The starting design is an 89-residue minibinder that lays a strand and two helices against its target, an Immunity protein 43 domain-containing protein from Cystobacterineae.

Target (possibly one domain of the protein): MMYALSTDVSHAKENADIYDAHLIEFDGFMDVTFFAPDMGYQSQQGAPGVIEYYGNLEWIAGRDHLCTTSMGWLLLSRRMVRVLEEVGPFRHRLIPTVIYAERIKHLVYSGYPRRRTWHSVTDPALKNEDFVILQLLERTDCLDRERTLVKGVPFHQCGEEFLAQEDAEPLVLRPPPGGFPPVFSVPELLYYCYTEEARQACEQAGLKGLWWRPQP

Starting binder: VLIEVKKKGNKGTVNIYLPVDEDDEDDYELKRLVKAPANLKYAKFAILKNIDFLPKDIRRAIRKLLNEFKGESELERRVGNKKIYIIFR

The two are predicted to dock like this:
């Protein structure tokens, strides 16, 4: 059984948006590929040494997986990374981050014309450094195309076909030599795969903010 | 659902809005739930990475619209009584 991992965003009705943390954009961001199936492998080119975010530090305390405006990369607590590393080997890089405290105003569009207001304040003395970006450095070419039943609407780009979680039922993966990594990228998939062992280890460690979505 | 991809200087932004009152036929009030930077070369993937919170039938309709995209500035599709708009500007 494979799993996709999402962040619980049930708080979005009470907050400004769905995000736990917002990327502070850096020069050259458009030149750096964080996550895409056609570029969704391990590129270190152009990545800064520390990636900066802002967010509600009290809210993110005790969470281990954050929903961020850089949805292509996994922003995980150092504790969660250690749990995954203990499950089994996988080639990865950790990119340090810092999350600054900030007030976030709610944005409301109403009437005609539509209006919105942005306000963002960063206090450098209030920060969290317990999260890192987990960058996968390889893709696992393991899709069994003959046994995978495509039932959804695959995404097509540049002659390639990409599957969202709901597009395959079942998803059939061929185990690589030595078995599956605890977390891995498959070229044809729009999401990261986690093994049952990885899920169980995270649950047993009491990690918070995780929404495990089984992939039948 | 309103999805807007806009250029801001040499950067892109994906914005996703939902009605504040889901049952209001007027749909005058929208809340932005997604504002994410995007690589404009891969704007469609940026959309797809930020829609997991939407219902499955809406996500599928978005993918269908993106597959049918031929350079238009606006795309529209209905799913039941809900409209999906995708705007590129």
């Amino acid at each position: 059984m494979m799993y996709a991992l999402s962040t619980d965003v049930s708080h979005a009705k009470e907050n400004a948006d769905i995000y736990d943390a917002h990327l502070i954009e850096f020069d050259g961001f458009m030149d750096v590929t964080f996550f895409a199936p056609d570029m969704g492998y391990q590129s270190q080119q152009g990545a800064p040494g520390v990636i900066e975010y802002y967010g509600n530090l009290e809210w993110i305390a005790g969470r281990d997986h954050l929903c961020t405006t850089s949805m292509g990369w996994l922003l995980l607590s150092r504790r969660m990374v250690r749990v995954l590393e203990e499950v089994g080997p996988f080639r990865h890089r950790l990119i340090p981050t810092v999350i600054y405290a900030e007030r976030i105003k709610h944005l409301v569009y109403s009437g005609y014309p539509r209006r919105r207001t942005w306000h963002s304040v960063t206090d450098p003395a209030l920060k969290n450094e317990d999260f890192v970006i987990l960058q996968l450095l390889e893709r696992t070419d393991c899709l069994d195309r003959e046994r995978t039943l495509v039932k959804g609407v695959p995404f097509h780009q540049c002659g390639e076909e990409f599957l969202a979680q709901e597009d395959a039922e079942p998803l059939v993966l061929r185990p690589p030599p030595g078995g599956f990594p605890p977390v891995f990228s498959v070229p044809e998939l729009l999401y990261y795969c986690y093994t049952e062992e990885a899920r169980q280890a995270c649950e047993q460690a009491g990690l918070k903010g995780l929404w495990w979505r089984p992939q039948p | 659902v309103l999805i807007e991809v806009k250029k801001k200087g040499n950067k892109g932004t994906v914005n996703i809005y939902l009605p504040v009152d889901e049952d209001d036929e007027d749909d005058y009030e929208l809340k932005r739930l997604v504002k994410a930077p995007a690589n404009l070369k891969y704007a469609k993937f940026a959309i797809l990475k930020n829609i997991d919170f939407l219902p499955k039938d809406i996500r599928r309709a978005i993918r269908k619209l993106l597959n049918e995209f031929k350079g238009e500035s606006e795309l529209e599709r209905r799913v039941g009584n809900k409209k999906i708009y995708i705007i590129f500007r």

The binder's third strand runs past target Ile18, Tyr19 and Thr69. Its helices gather around target Phe155, with salt bridges to Glu166 and Asp167 nearby. All structures and outcomes here come from computational modelling, and none is measured. Each variant is compared with the incumbent, the best design so far.

## Variant 1

What does L48A do in the first helix?

Prediction: The modelled interface improves, and L48A is carried forward. Alanine still touches target Phe155, as leucine did. The binder repositions, and its Leu33 trades backbone hydrogen bonding with target Ile18 for a bond to Tyr19. The smaller side chain may let it settle more comfortably.

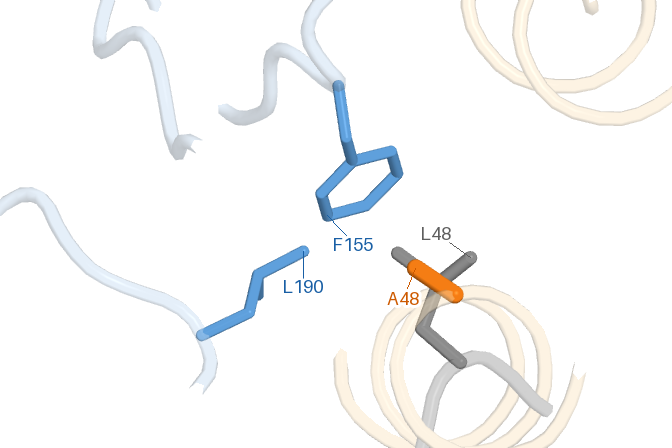
L48A beside target Phe155 and Leu190, with the old side chain gray, the new one orange and target residues blue. Only one of the repeated predictions is pictured each time, with dashes for its possible hydrogen bonds; the discussion ignores those that don't recur across predictions.

## Variant 2

How does N67V fare in the second helix?

Prediction: The modelled interface deteriorates sharply. Asparagine hydrogen-bonds to the target backbone at Pro154 and His156. Valine rests against target Val153 and Phe155, but its side chain cannot form such bonds, which probably explains the loss. The binder also shifts.

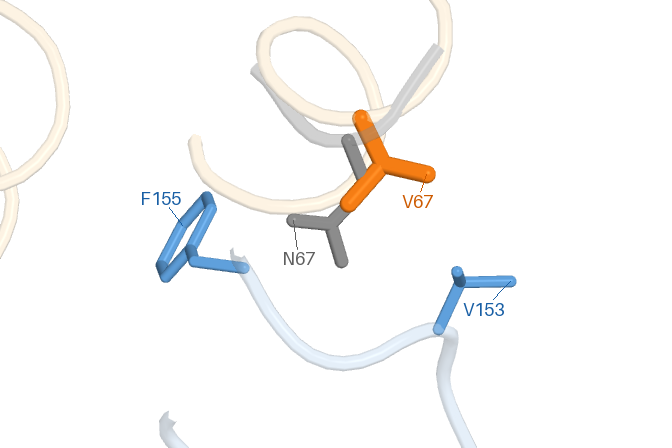
N67V near target Val153 and Phe155, with the old binder overlaid on the new pose.

## Variant 3

What follows from R63K, also in the second helix?

Prediction: It is expected to help and joins the incumbent. Lysine retains arginine's hydrogen bond to the target Val153 backbone and its salt bridges with Glu166 and Asp167. Its slimmer tip may suit the neighbours, since binder Lys44 now meets target Gln157 and binder Arg59 leans against Glu166.

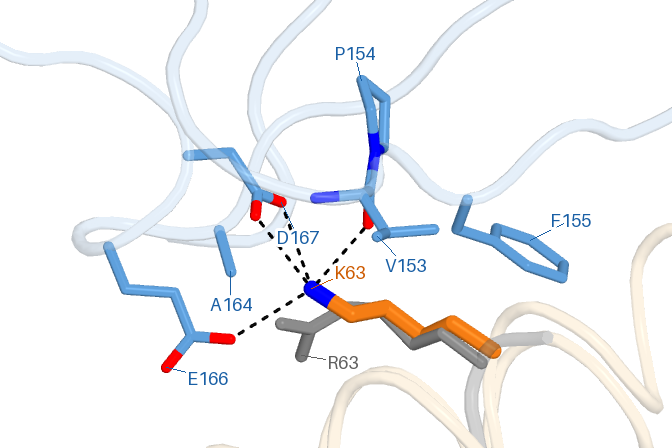
R63K among target Val153, Phe155, Glu166 and Asp167.

## Variant 4

What happens with Y17G+L30M+R32E, in the second and third strands?

Prediction: The combination is expected to hurt. Glycine gives up tyrosine's contact with target Pro113, methionine only grazes Arg116 where leucine met Trp118, and position 32 moves from Ile18 to Thr69 as the binder shifts. No single replacement can be blamed.

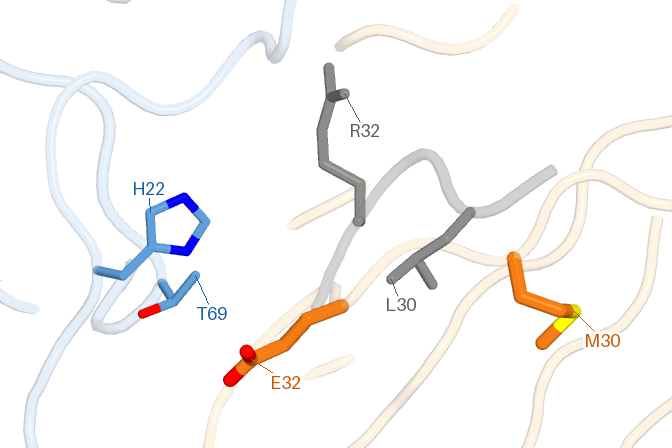
R32E and L30M with target His22 and Thr69, the old binder overlaid on the new pose.

## Variant 5

Does E29T, in the third strand, make a difference?

Prediction: The modelled interface deteriorates greatly. Glutamate only brushes target Asn15, and threonine only brushes Gly111. The binder moves and its Leu2 leaves target Pro113, but these small contact changes do not explain so large an effect.

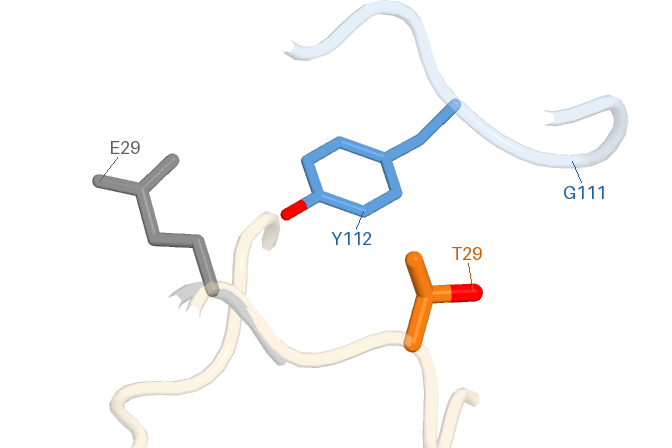
E29T near target Gly111 and Tyr112, with the old binder overlaid on the new pose.

## Variant 6

How does N15K+K41Y+F69H, spanning a strand, a helix and a loop, compare?

Prediction: The modelled interface improves, and all three replacements are kept. Binder positions 15 and 69 have no consistent target contact before or after. Tyr41 preserves lysine's backbone hydrogen bond to target Gln157 and also reaches Met39 and Cys158, while binder Tyr42 gains Met71. The ring's broader surface is a plausible cause, though K41Y is never tested alone.

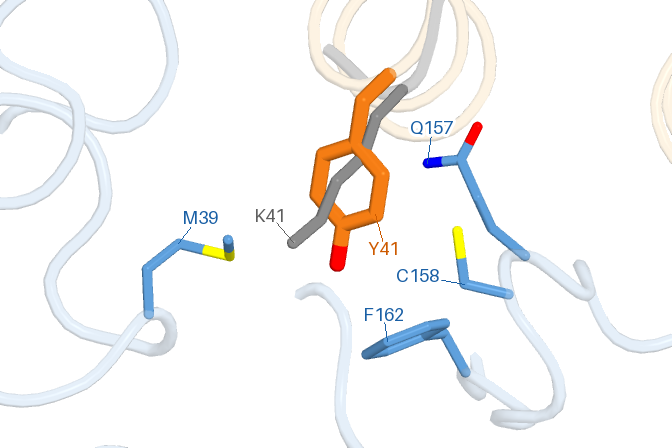
K41Y beside target Met39, Gln157, Cys158 and Phe162.

## Variant 7

What is the effect of R60V in the second helix?

Prediction: The modelled interface is about level, so the incumbent stays. Valine lies against target Val153 just as arginine does, suggesting that this contact needs no positive charge.

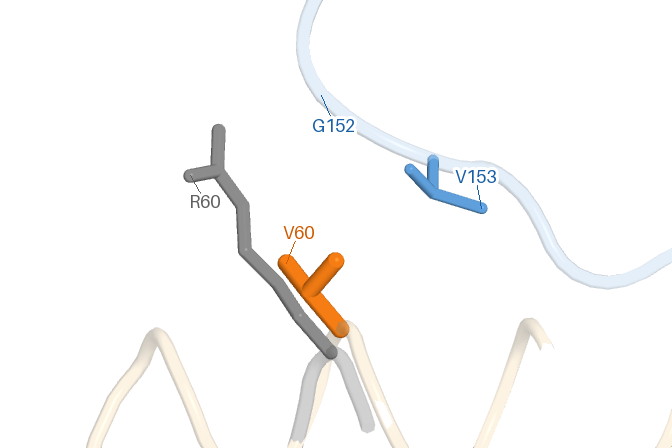
R60V next to target Gly152 and Val153.

## Variant 8

What comes of K35H in the third strand?

Prediction: No real change is expected, and it is not adopted. Histidine keeps lysine's contacts with target Leu23, Glu25, Phe29 and Thr69. Backbone pairing with Thr69 survives, though that with Met71 goes. A hydrogen bond to Glu25 replaces the salt bridge and may be an adequate substitute.

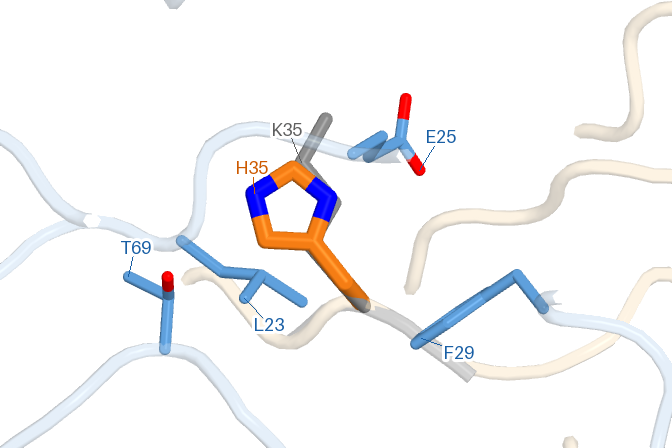
K35H among target Leu23, Glu25, Phe29 and Thr69.

## Variant 9

What about L33R+A36F+R60E, in the third strand and second helix?

Prediction: Together they are expected to be neutral, and the incumbent stands. Arg33 keeps the backbone bond to target Tyr19 and exchanges leucine's contact with Thr69 for a hydrogen bond to His22. Phe36, like alanine, only skims target Phe29 and Met71. Glu60 still meets target Val153 despite the reversed charge.

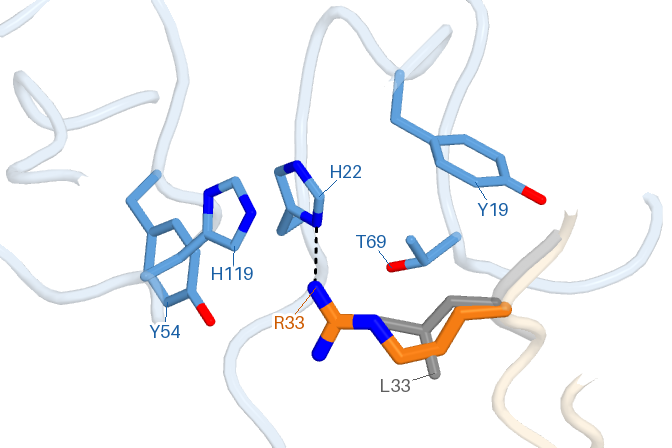
L33R with target Tyr19, His22 and Thr69.

## Variant 10

How does the third strand respond to R32W?

Prediction: The modelled interface deteriorates. Arginine lies along target Ile18, whereas tryptophan sits against Tyr19 and Met71. Binder Lys35 loses its backbone pairing with Met71, and binder Lys11 leaves Glu25. The bulky ring may disturb how the strand lies.

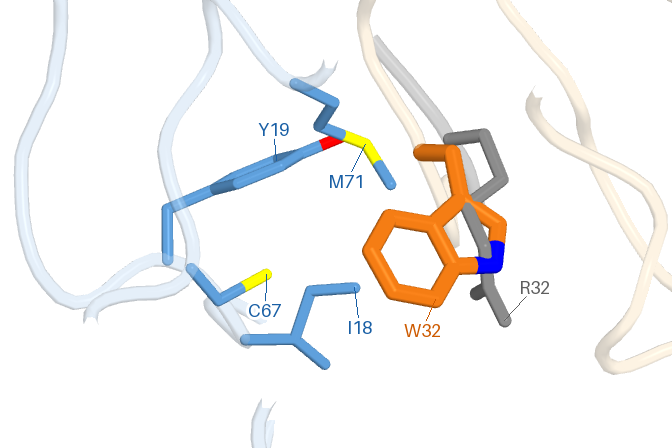
R32W near target Ile18, Tyr19 and Met71.

## Variant 11

What does the neighbouring replacement L33I do?

Prediction: The modelled interface is essentially unchanged, and leucine stays. Isoleucine leans on target Tyr19 instead of Thr69 and retains the backbone hydrogen bond to Tyr19. A bond made by the main chain is presumably why this position accepts different side chains.

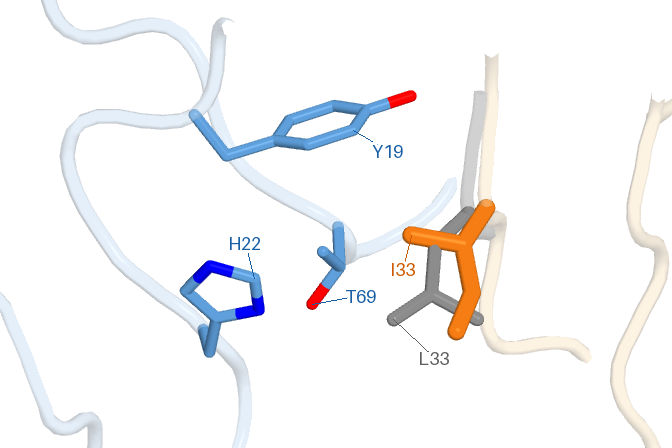
L33I beside target Tyr19, His22 and Thr69.

## Variant 12

Does K11R matter in the second strand?

Prediction: It is expected neither to help nor to hurt, and is set aside. Arginine keeps lysine's contact with target Glu25 and adds a salt bridge to Asp27. Exposed charge pairs compete with water, which may be why this one adds little.

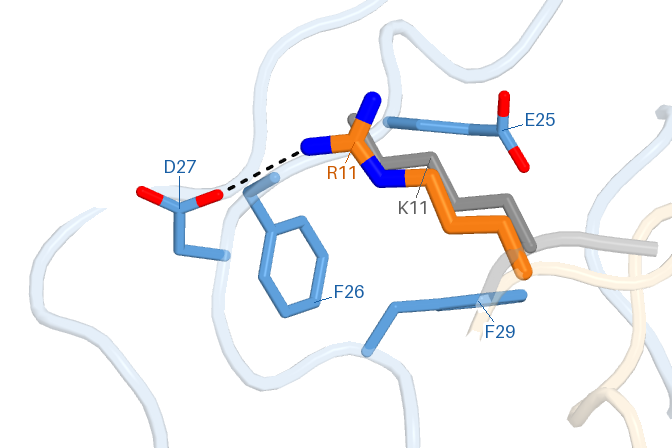
K11R near target Glu25 and Asp27.

## Variant 13

What results from R32K in the third strand?

Prediction: It is expected to hurt. Lysine keeps the charge and the contact with target Ile18, and also touches Tyr19, yet binder Tyr42 and the Lys35 backbone both lose hold of target Met71. Since tryptophan also falls short, arginine's particular shape may matter more than charge or bulk alone.

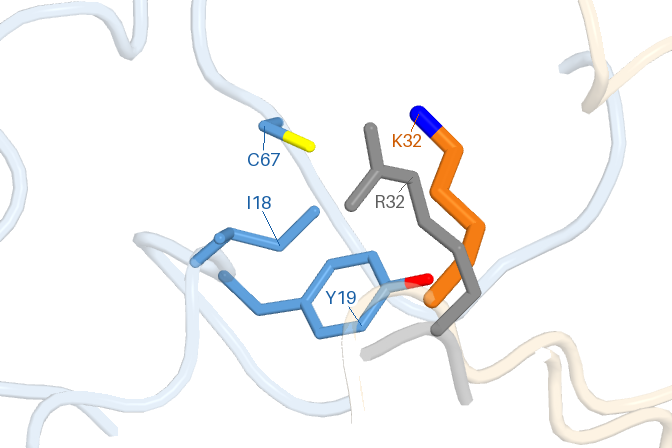
R32K beside target Ile18 and Tyr19.

## Variant 14

Where does K7I+K35H+F45L, in two strands and the first helix, lead?

Prediction: The modelled interface comes out about even, and the incumbent remains. Position 7 has no lasting target contact either way. The binder shifts, taking position 35 from its site by target Thr69 to Phe26 and Trp73. Leu45 keeps phenylalanine's contacts with target Phe155 and Phe162 but misses Leu190. New salt bridges, from binder Glu4 to target Arg115 and binder Lys15 to target Glu25, may offset the losses.

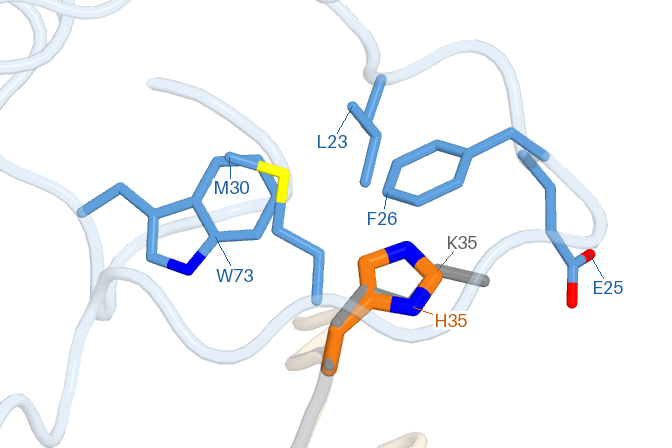
K35H with target Glu25, Phe26 and Trp73, the old binder overlaid on the new pose.

## Variant 15

What does L2Y+Y28Q+A48Y do across two strands and the first helix?

Prediction: It is expected to hurt badly, and no reliable binding arrangement emerges. In the incumbent, Leu2 touches target Tyr112, Tyr28 touches Tyr112 and Pro113, and Ala48 meets Phe155. Tyrosine could crowd position 48, where alanine outperforms leucine, but the three replacements cannot be separated.

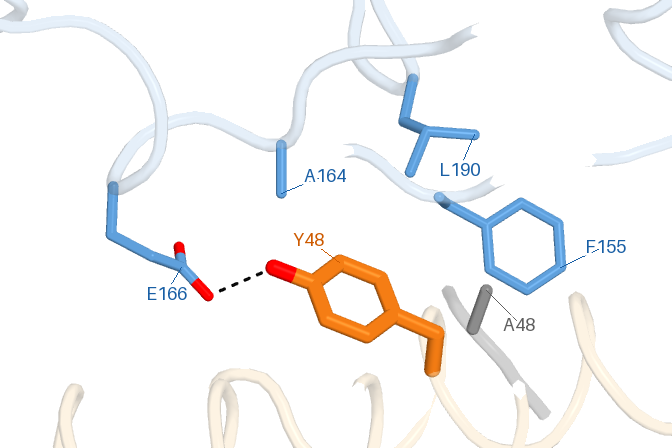
A48Y with target Phe155, Ala164, Glu166 and Leu190.

## The final design

The overall best is variant 6, carrying N15K+K41Y+L48A+R63K+F69H. Its modelled interface is confidently predicted and much improved over the start.

Final binder: VLIEVKKKGNKGTVKIYLPVDEDDEDDYELKRLVKAPANLYYAKFAIAKNIDFLPKDIRRAIKKLLNEHKGESELERRVGNKKIYIIFR

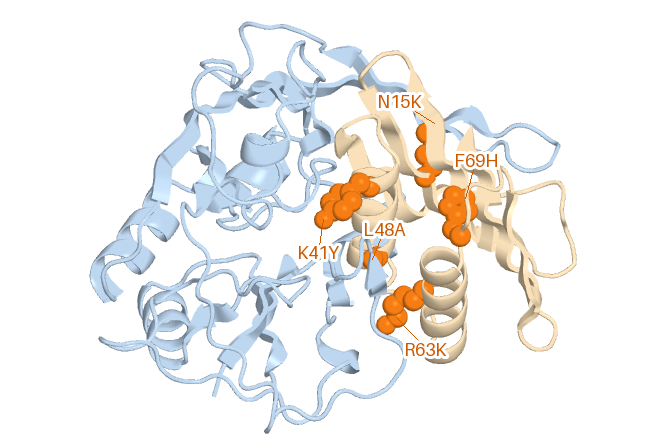
The whole final complex, with the target pale blue, the binder pale orange and side chains that differ from the start as orange spheres.

## What this target wants

The predictions favor a nonpolar surface around target Phe155, formed by binder Phe45, Leu66 and a small Ala48. Beside it they favor Asn67, hydrogen-bonding to the backbone of target Pro154 and His156, and Lys63, facing acidic Glu166 and Asp167. Tyr41 appears to suit the patch at target Met39, Gln157 and Cys158, although its evidence comes from a combination.

Along the third strand, they favor Glu29, Arg32, a position 33 backbone bonded to target Tyr19, and a hydrogen-bond donor at 35 for target Glu25. Binder positions 11, 33 and 60 tolerate the alternatives tried.

They argue against valine at 67, threonine at 29, tryptophan or lysine at 32 and, more tentatively, added bulk at 48.